The target is a nucleoplasmin-like domain-containing protein from Daphnia.

Target sequence: MQACPSDRSFWGMAIQPGIKHSFTVERPLHVSKATIDIRSIMKKNAAVTSLLVDSEDYKEIVLCNLYMTQGLTCPSNYKSLKPEADLNLYFKAGQKITFFSAKHVSSESGLKEAVIHLSGYQL

Starting minibinder: GVKLSEKELEKVRKELLKLYKKADKAYKKASDDEKLVIVAQFYDDVAKVINKYRGLDTKILPAKILNVILGFEKKGLFKELMKEVKKLFQ

Predicted structure:
Amino acid sequence: MQACPSDRSFWGMAIQPGIKHSFTVERPLHVSKATIDIRSIMKKNAAVTSLLVDSEDYKEIVLCNLYMTQGLTCPSNYKSLKPEADLNLYFKAGQKITFFSAKHVSSESGLKEAVIHLSGYQL
Amino acid sequence: GVKLSEKELEKVRKELLKLYKKADKAYKKASDDEKLVIVAQFYDDVAKVINKYRGLDTKILPAKILNVILGFEKKGLFKELMKEVKKLFQ
Repeated sequence: MQACPSDRSFWGMAIQPGIKHSFTVERPLHVSKATIDIRSIMKKNAAVTSLLVDSEDYKEIVLCNLYMTQGLTCPSNYKSLKPEADLNLYFKAGQKITFFSAKHVSSESGLKEAVIHLSGYQL
Repeated sequence: GVKLSEKELEKVRKELLKLYKKADKAYKKASDDEKLVIVAQFYDDVAKVINKYRGLDTKILPAKILNVILGFEKKGLFKELMKEVKKLFQ
């Protein structure tokens, strides 16, 4: 028997800079989107952060980069904003997963405060 | 993994070289903040090319590629990038 549509629940997690967020997946999980929290970077002219994942089978896999600039003029060939990315990731029950971020710039305060919101659903 | 012929690797190299030259030109004229975005966009473009040849519609790559690209201003960056790219296609 396949699960009914009403058996899905929304899932979300905030990834804090400098912290590894480890958990074991309890129900099949779809991670659908990563979004940068713009308030976590409002004090900086630019912020770039990478979302990474570790599992038992793989380590340090880059899932996406997110970036924003404030008040910058970029050449027409370069975007100034990528505040979100579609992930479309599936994880099985029992899988141990660690999400974390890495910064591209070693500024005193900017990227240390970049929070990434993950969203999706569980079955 | 996917193995590529020498002809296919040369196509990858040419595509990546075009991306690198465009990014490098912009990087040299950019403020420090603009450089961050240029490097991140370069990574995204590189990942798209690499994954096209891997049969993947994602920008997911091992961190080794990101680590090379984060050293964008270093001498010989494109050569180092191609070394890591070739490893993915062995």

All structures and binding effects described here are computed, and none come from measurements.

## Candidate 1: L66M

Following L66M, the target is predicted to be bound far worse than by the baseline, which for now is the starting design. The binder's L66, in helix 3, rests against V62 on a target strand. With methionine, no reliable binding pose emerges. It is also hydrophobic, but longer and more flexible, so leucine's shape may matter here. L66 stays.

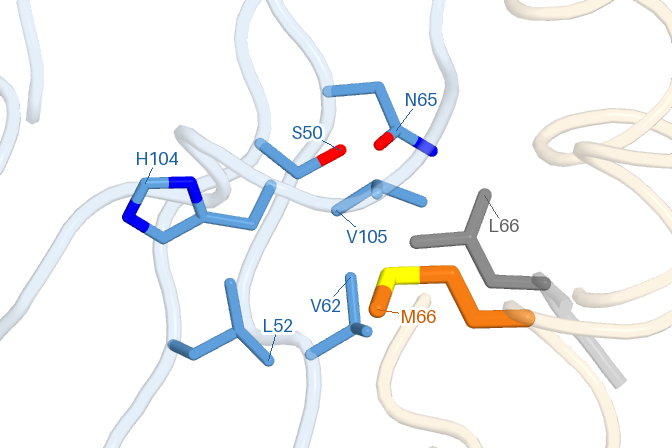
L66M near target V62, N65 and H104, with the old side chain gray, the new one orange and target residues blue. These views use one predicted model apiece and draw its polar contacts as dashes; the text counts only contacts that most of the models share.

## Candidate 2: L61I

The computed verdict on L61I is destabilizing for binding, so it is dropped. The binder's loop residue L61 forms a backbone-to-backbone hydrogen bond with target V62, while the variant cannot be placed with confidence. Isoleucine branches right next to the main chain and may disturb that pairing.

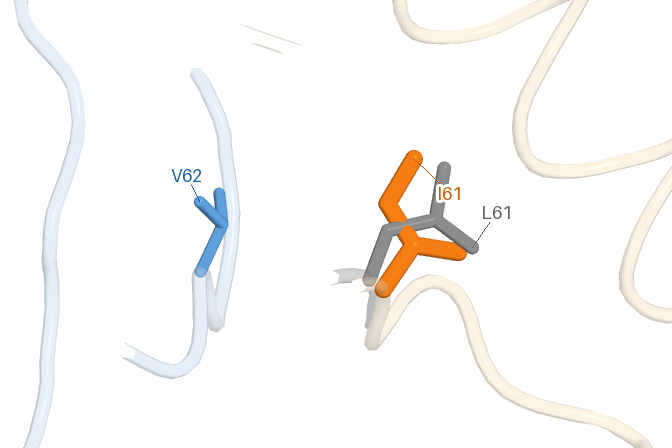
L61I beside target V62.

## Candidate 3: D44E

With D44E, affinity will probably fall sharply. In binder helix 2, D44 hydrogen-bonds to target Y67 and forms a salt bridge with target K82. Glutamate keeps the charge, yet yields no dependable pose. Its extra methylene presumably carries the carboxylate past the spot where it can reach both partners. D44 is retained.

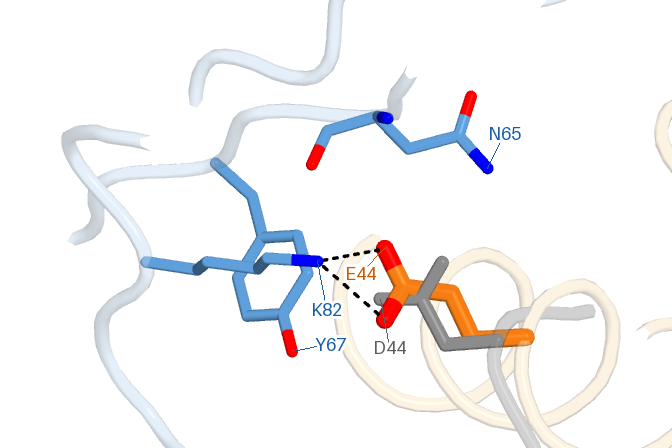
D44E with target N65, Y67 and K82.

## Candidate 4: L66E

After L66E, predicted binding is far weaker than the baseline's, and the edit is discarded. A charged group replaces the leucine that covers target V62, and the model finds no convincing arrangement. Burying a carboxylate against valine is likely costly, although the methionine result suggests that fit matters as well as polarity.

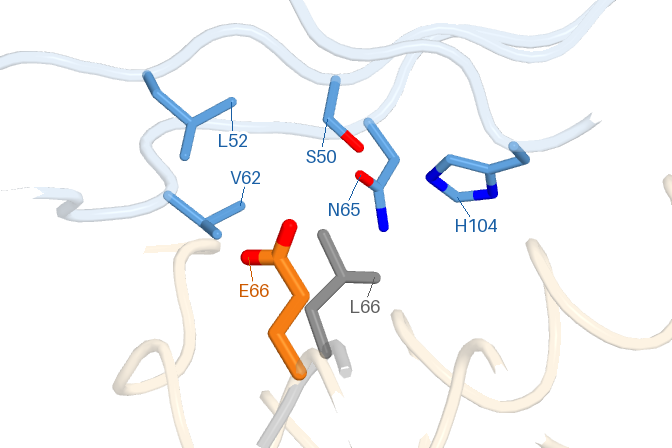
L66E, overlaid on the earlier design's pose, near target L52, V62 and H104.

## Candidate 5: K59N

K59N is predicted to stabilize binding and becomes the baseline. The binder's loop residue K59 sits close to target K82, putting like charges together. Neutral asparagine only grazes target V62 and K82, so the gain probably comes from relieving repulsion.

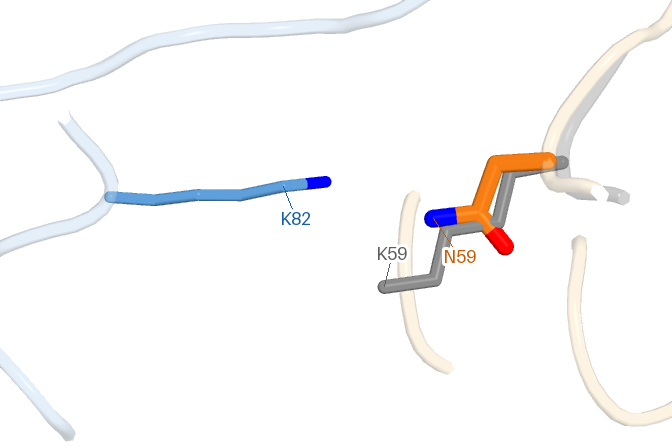
K59N next to target K82.

## Candidate 6: K22R

Given K22R, affinity is expected to increase, and the edit is carried forward. In binder helix 1, K22 leans on target Y78, whereas R22 makes a backbone hydrogen bond to it. Binder Q41 gains a hydrogen bond to the backbone of target N77 but stops touching target Y67 and K79, and binder L36 leaves target L111. These mixed changes don't single out a cause.

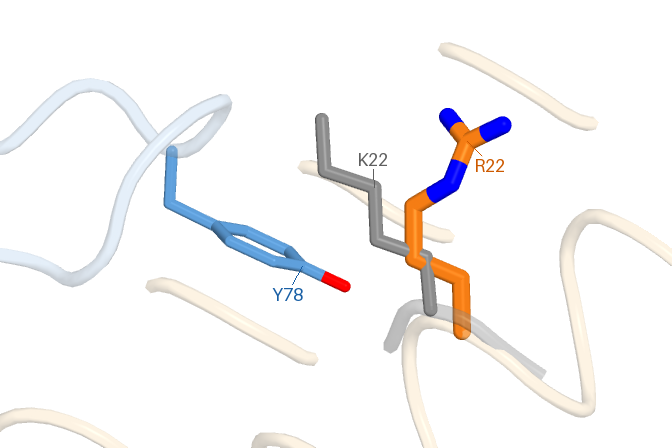
K22R beside target Y78.

## Candidate 7: L36I

Following L36I, the modelled binder holds the target less well than the baseline does, so L36 stays. This helix 2 leucine touches target V105, while isoleucine meets target V48 and H104 instead. Both placements look reasonable for a hydrophobic side chain, and the contacts don't explain the drop.

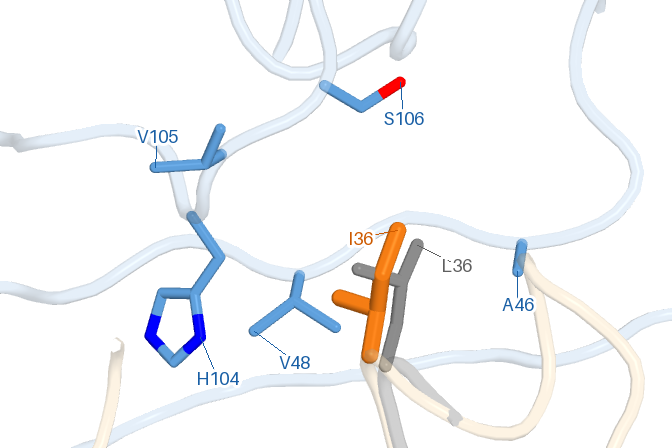
L36I among target V48, H104 and V105.

## Candidate 8: E34K/L66F/L70P

Together, E34K/L66F/L70P are computed to be strongly destabilizing, and none is kept. In helix 2, K34 preserves the glutamate's contact with target L72 and adds contact with target T73, including a hydrogen bond to its backbone. In helix 3, F66 and P70 lose the leucines' hold on target V62 and H104, respectively.

Binder Y43 also moves from target V62 and N65 to H104, while binder A26 reaches target P75 and binder D44 bonds to target N65. Losing the helix 3 contacts plausibly outweighs these gains, especially as proline disrupts helices, but the blame cannot be assigned to one edit.

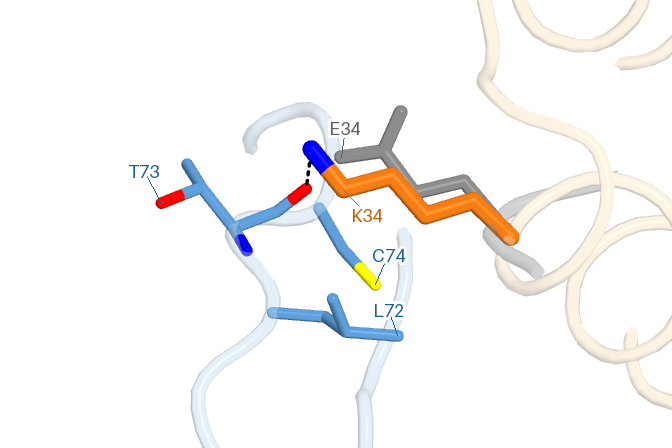
The E34K edit with target L72, T73 and C74.

## Candidate 9: L36I/Y43H/T58N

With L36I/Y43H/T58N, affinity will probably rise, and all three enter the baseline. I36 now extends beyond target V105 to V48 and L111. In helix 2, H43 keeps the tyrosine's contact with target V62 and turns its contact with target N65 into a hydrogen bond. Loop position 58 has no lasting target contact before or after.

Binder A40 gains a backbone hydrogen bond to target N65, and binder A26 meets target P75. Binder Q41 trades its bond to target N77 for contact with Y67. Since L36I alone was unfavorable, the gain presumably depends on one or both of its companions.

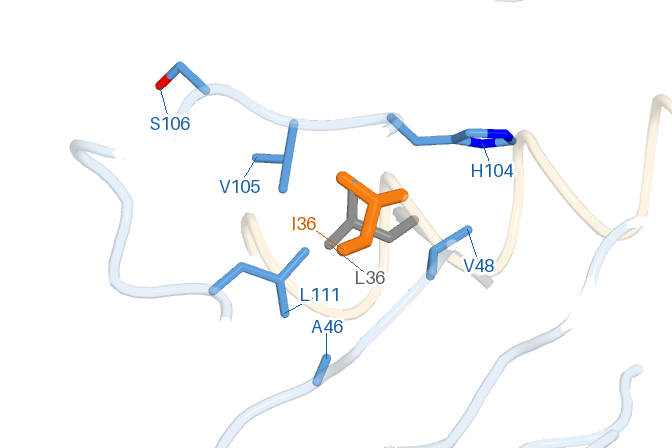
The L36I edit with target V48, V105 and L111.

## Candidate 10: D57N

After D57N, the target should be bound about as well as by the baseline. Neither side chain at this binder loop position makes steady contact with the target, which may be why removing the charge matters little. D57 remains.

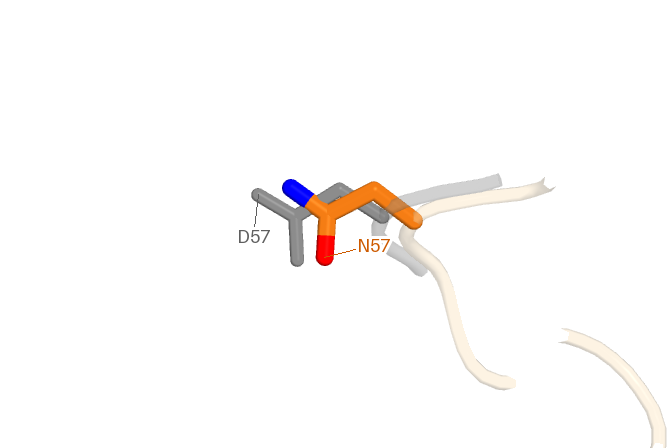
D57N, with no target residue close enough to be drawn.

## Candidate 11: Q41D

The prediction for Q41D is destabilizing, and the baseline stands. From helix 2, Q41 lies against target Y67, Y78 and K79 and hydrogen-bonds to the K79 backbone. Aspartate bonds to Y67 and still touches Y78, but loses K79, and binder A40 loses its bond to target N65. The shorter side chain probably cannot span this site, and it lacks glutamine's hydrogen-bond donor.

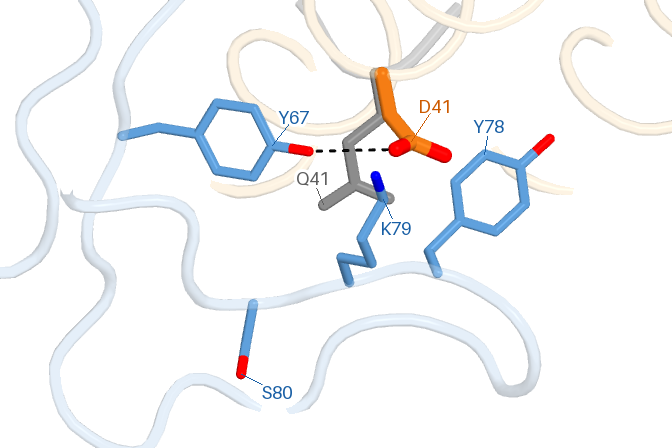
Q41D among target Y67, Y78 and K79.

## Candidate 12: D45E

With D45E, affinity will probably stay put, and the edit is not adopted. D45, in helix 2, has no persistent target contact. Glutamate just brushes target Y78, while binder V37 loses contact with target Y67. Unlike its neighbor D44, this position seems peripheral enough to tolerate extra length.

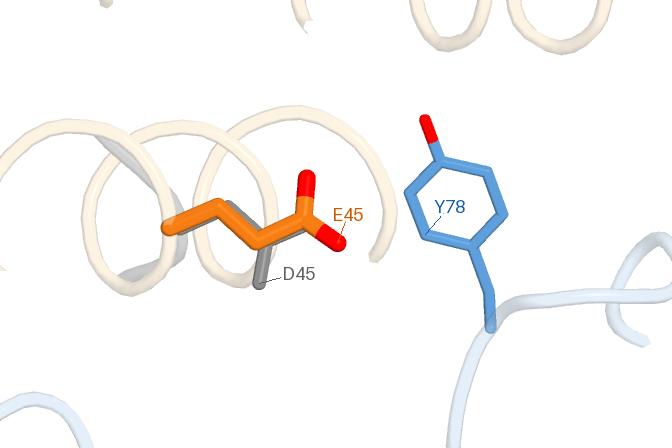
D45E near target Y78.

## Candidate 13: I36V

Following I36V, predicted binding roughly matches the baseline, which keeps I36. The smaller valine still reaches target V48 and L111 but gives up V105, suggesting that this contact is dispensable here.

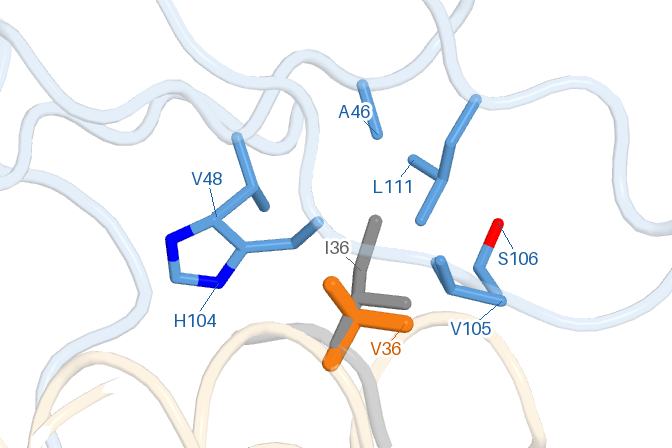
I36V with target V48, V105 and L111.

## Candidate 14: I60A

I60A comes out as stabilizing in the model and joins the baseline. The binder's loop residue I60 presses on target L63, whereas alanine only skims target I61, V62 and L63. Binder D57 now hydrogen-bonds to target N88, including through the backbone, and binder A40 meets target V48.

In exchange, the binder gives up the contacts of I36 with target L111 and Q41 with target Y67, along with A40's bond to target N65. Removing bulk may let the loop settle closer to N88.

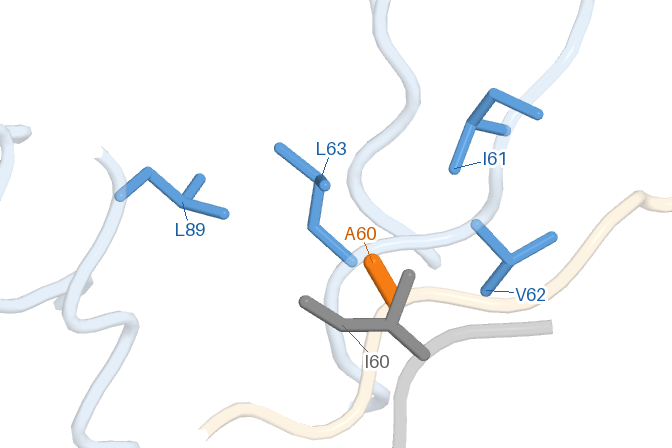
I60A alongside target I61, V62, L63 and L89.

## Candidate 15: A60P

Given A60P, affinity is expected to drop steeply, so A60 stays. Proline makes firmer contact than alanine with target I61 and L63. Binder I36 also reaches target V105, and binder D44 bonds to target Y67. However, D57's bonds to target N88 disappear, as does A40's contact with target V48. Proline's constrained backbone probably prevents the loop shape that alanine allows.

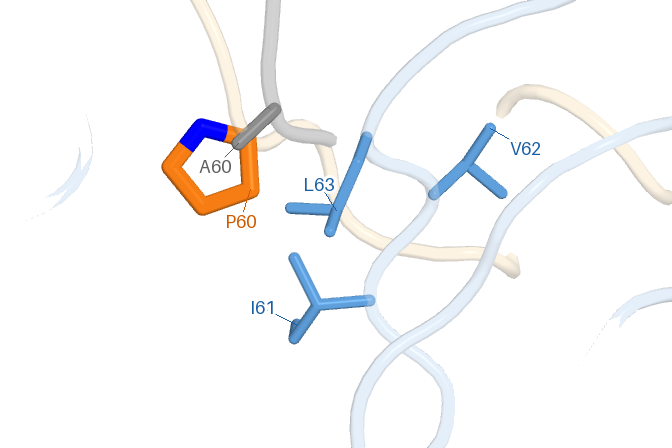
A60P against target I61, V62 and L63.

## Candidate 16: N59W

After N59W, the target is predicted to be bound much more weakly than by the baseline, and the edit is set aside. Asparagine lightly touches target V62 and L63. Tryptophan spreads across both, plus target C64 and N65, but binder D57 loses its backbone bond to target N88. The large ring may add contact at the cost of displacing the loop.

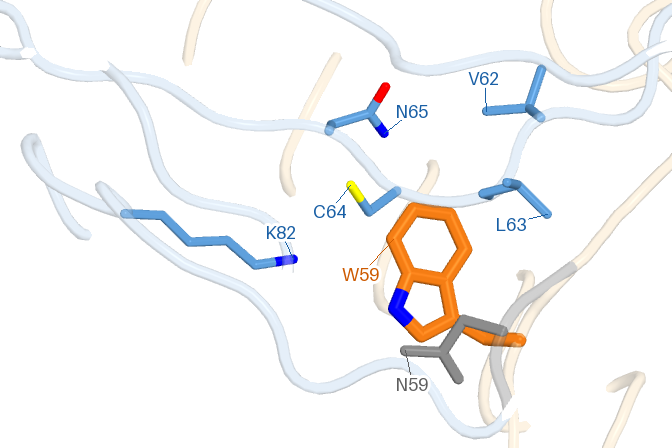
N59W with target V62, L63, C64, N65 and K82.

## Candidate 17: R22L

The computed verdict on R22L is neutral, and R22 is retained. In the current baseline, arginine only grazes target Y78. Leucine does the same, while binder I36 picks up target V105. Despite the earlier gain from K22R, the interface does not appear to need arginine specifically at this stage.

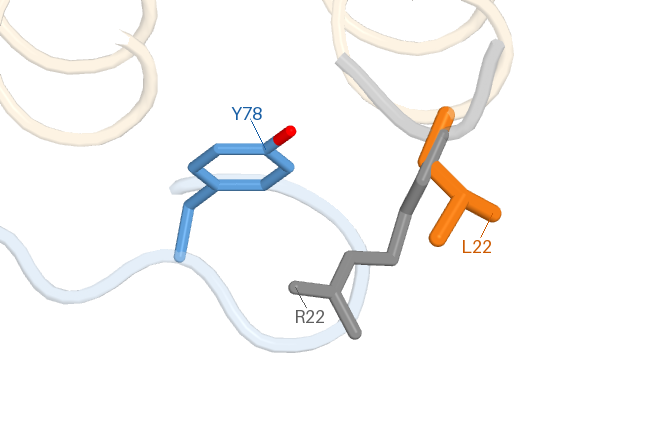
R22L beside target Y78.

## Candidate 18: H43A

With H43A, affinity will probably decrease greatly, so H43 stays. Histidine covers target V62 and hydrogen-bonds to target N65, while alanine hardly reaches N65 and leaves V62. Binder P62 also loses contact with target I61. The site seems to need a ring's bulk, which tyrosine also supplied, and may benefit from the hydrogen bond.

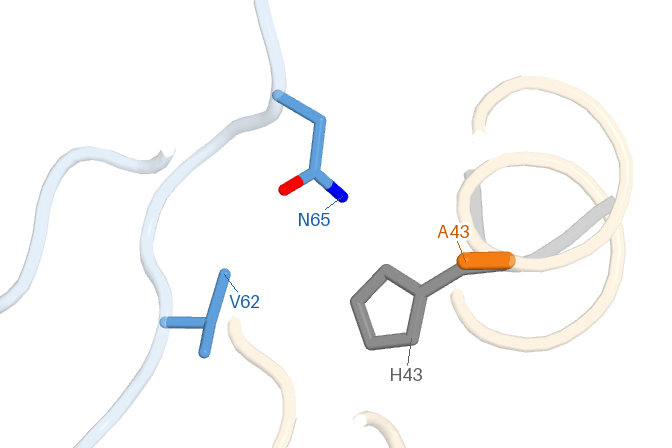
H43A with target V62 and N65.

## Candidate 19: N58T

Following N58T, modelled binding is weaker than the baseline's, and N58 is kept. Asparagine now rests against target L89. Threonine, the starting residue, makes no stable contact, and binder I36 reaching target V105 evidently does not compensate. Asparagine may suit the loop's present shape better, though this does not establish its share of the gain in candidate 9.

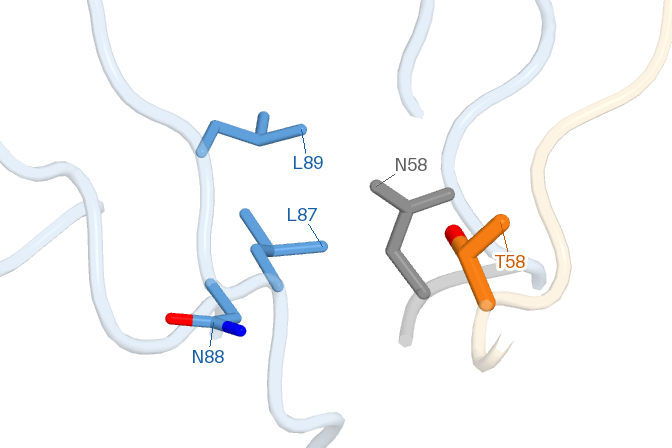
N58T near target L87, N88 and L89.

## The resulting design

The best design overall is candidate 14, carrying K22R/L36I/Y43H/T58N/K59N/I60A. It is predicted to bind far better than the starting design, and its interface is modelled with confidence.

Final sequence: GVKLSEKELEKVRKELLKLYKRADKAYKKASDDEKIVIVAQFHDDVAKVINKYRGLDNNALPAKILNVILGFEKKGLFKELMKEVKKLFQ

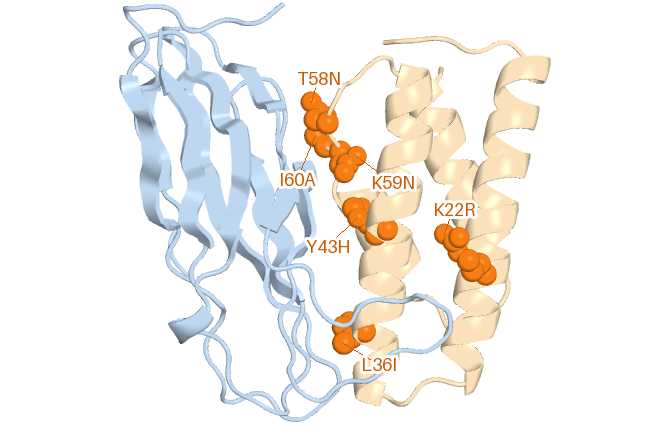
The whole final complex, with the target pale blue, the binder pale orange and side chains that differ from the start as orange spheres.

## What this target wants

In binder helix 2, the predictions favor glutamine at 41 to reach target Y78 and the K79 backbone. They favor histidine at 43 against target V62 and N65, and aspartate at 44 to pair with target K82 and bond to N65. Shortening 41 or 43, or lengthening 44, is unfavorable. Position 36, facing target V48, accepts isoleucine or valine in the later background. Binder A23, A26, V37 and I38 contact the target loop around Y67, P75 and Y78, but were never varied.

In the binder's loop, the predictions favor asparagine at 58 against target L89, a modest neutral residue at 59 and alanine at 60. That combination accompanies D57's hydrogen bonds to target N88. Lysine or tryptophan at 59 and isoleucine or proline at 60 fare worse, even where they touch more of the target.

Around target V62, the predictions favor leucine at both binder positions 61 and 66, where even conservative replacements lose the pose. The backbones of binder L61 and A63 pair with target V62 and E60, and binder L70 covers target H104. Aim to preserve this close fit, keep positive charge away from target K82, and avoid crowding or stiffening the loop.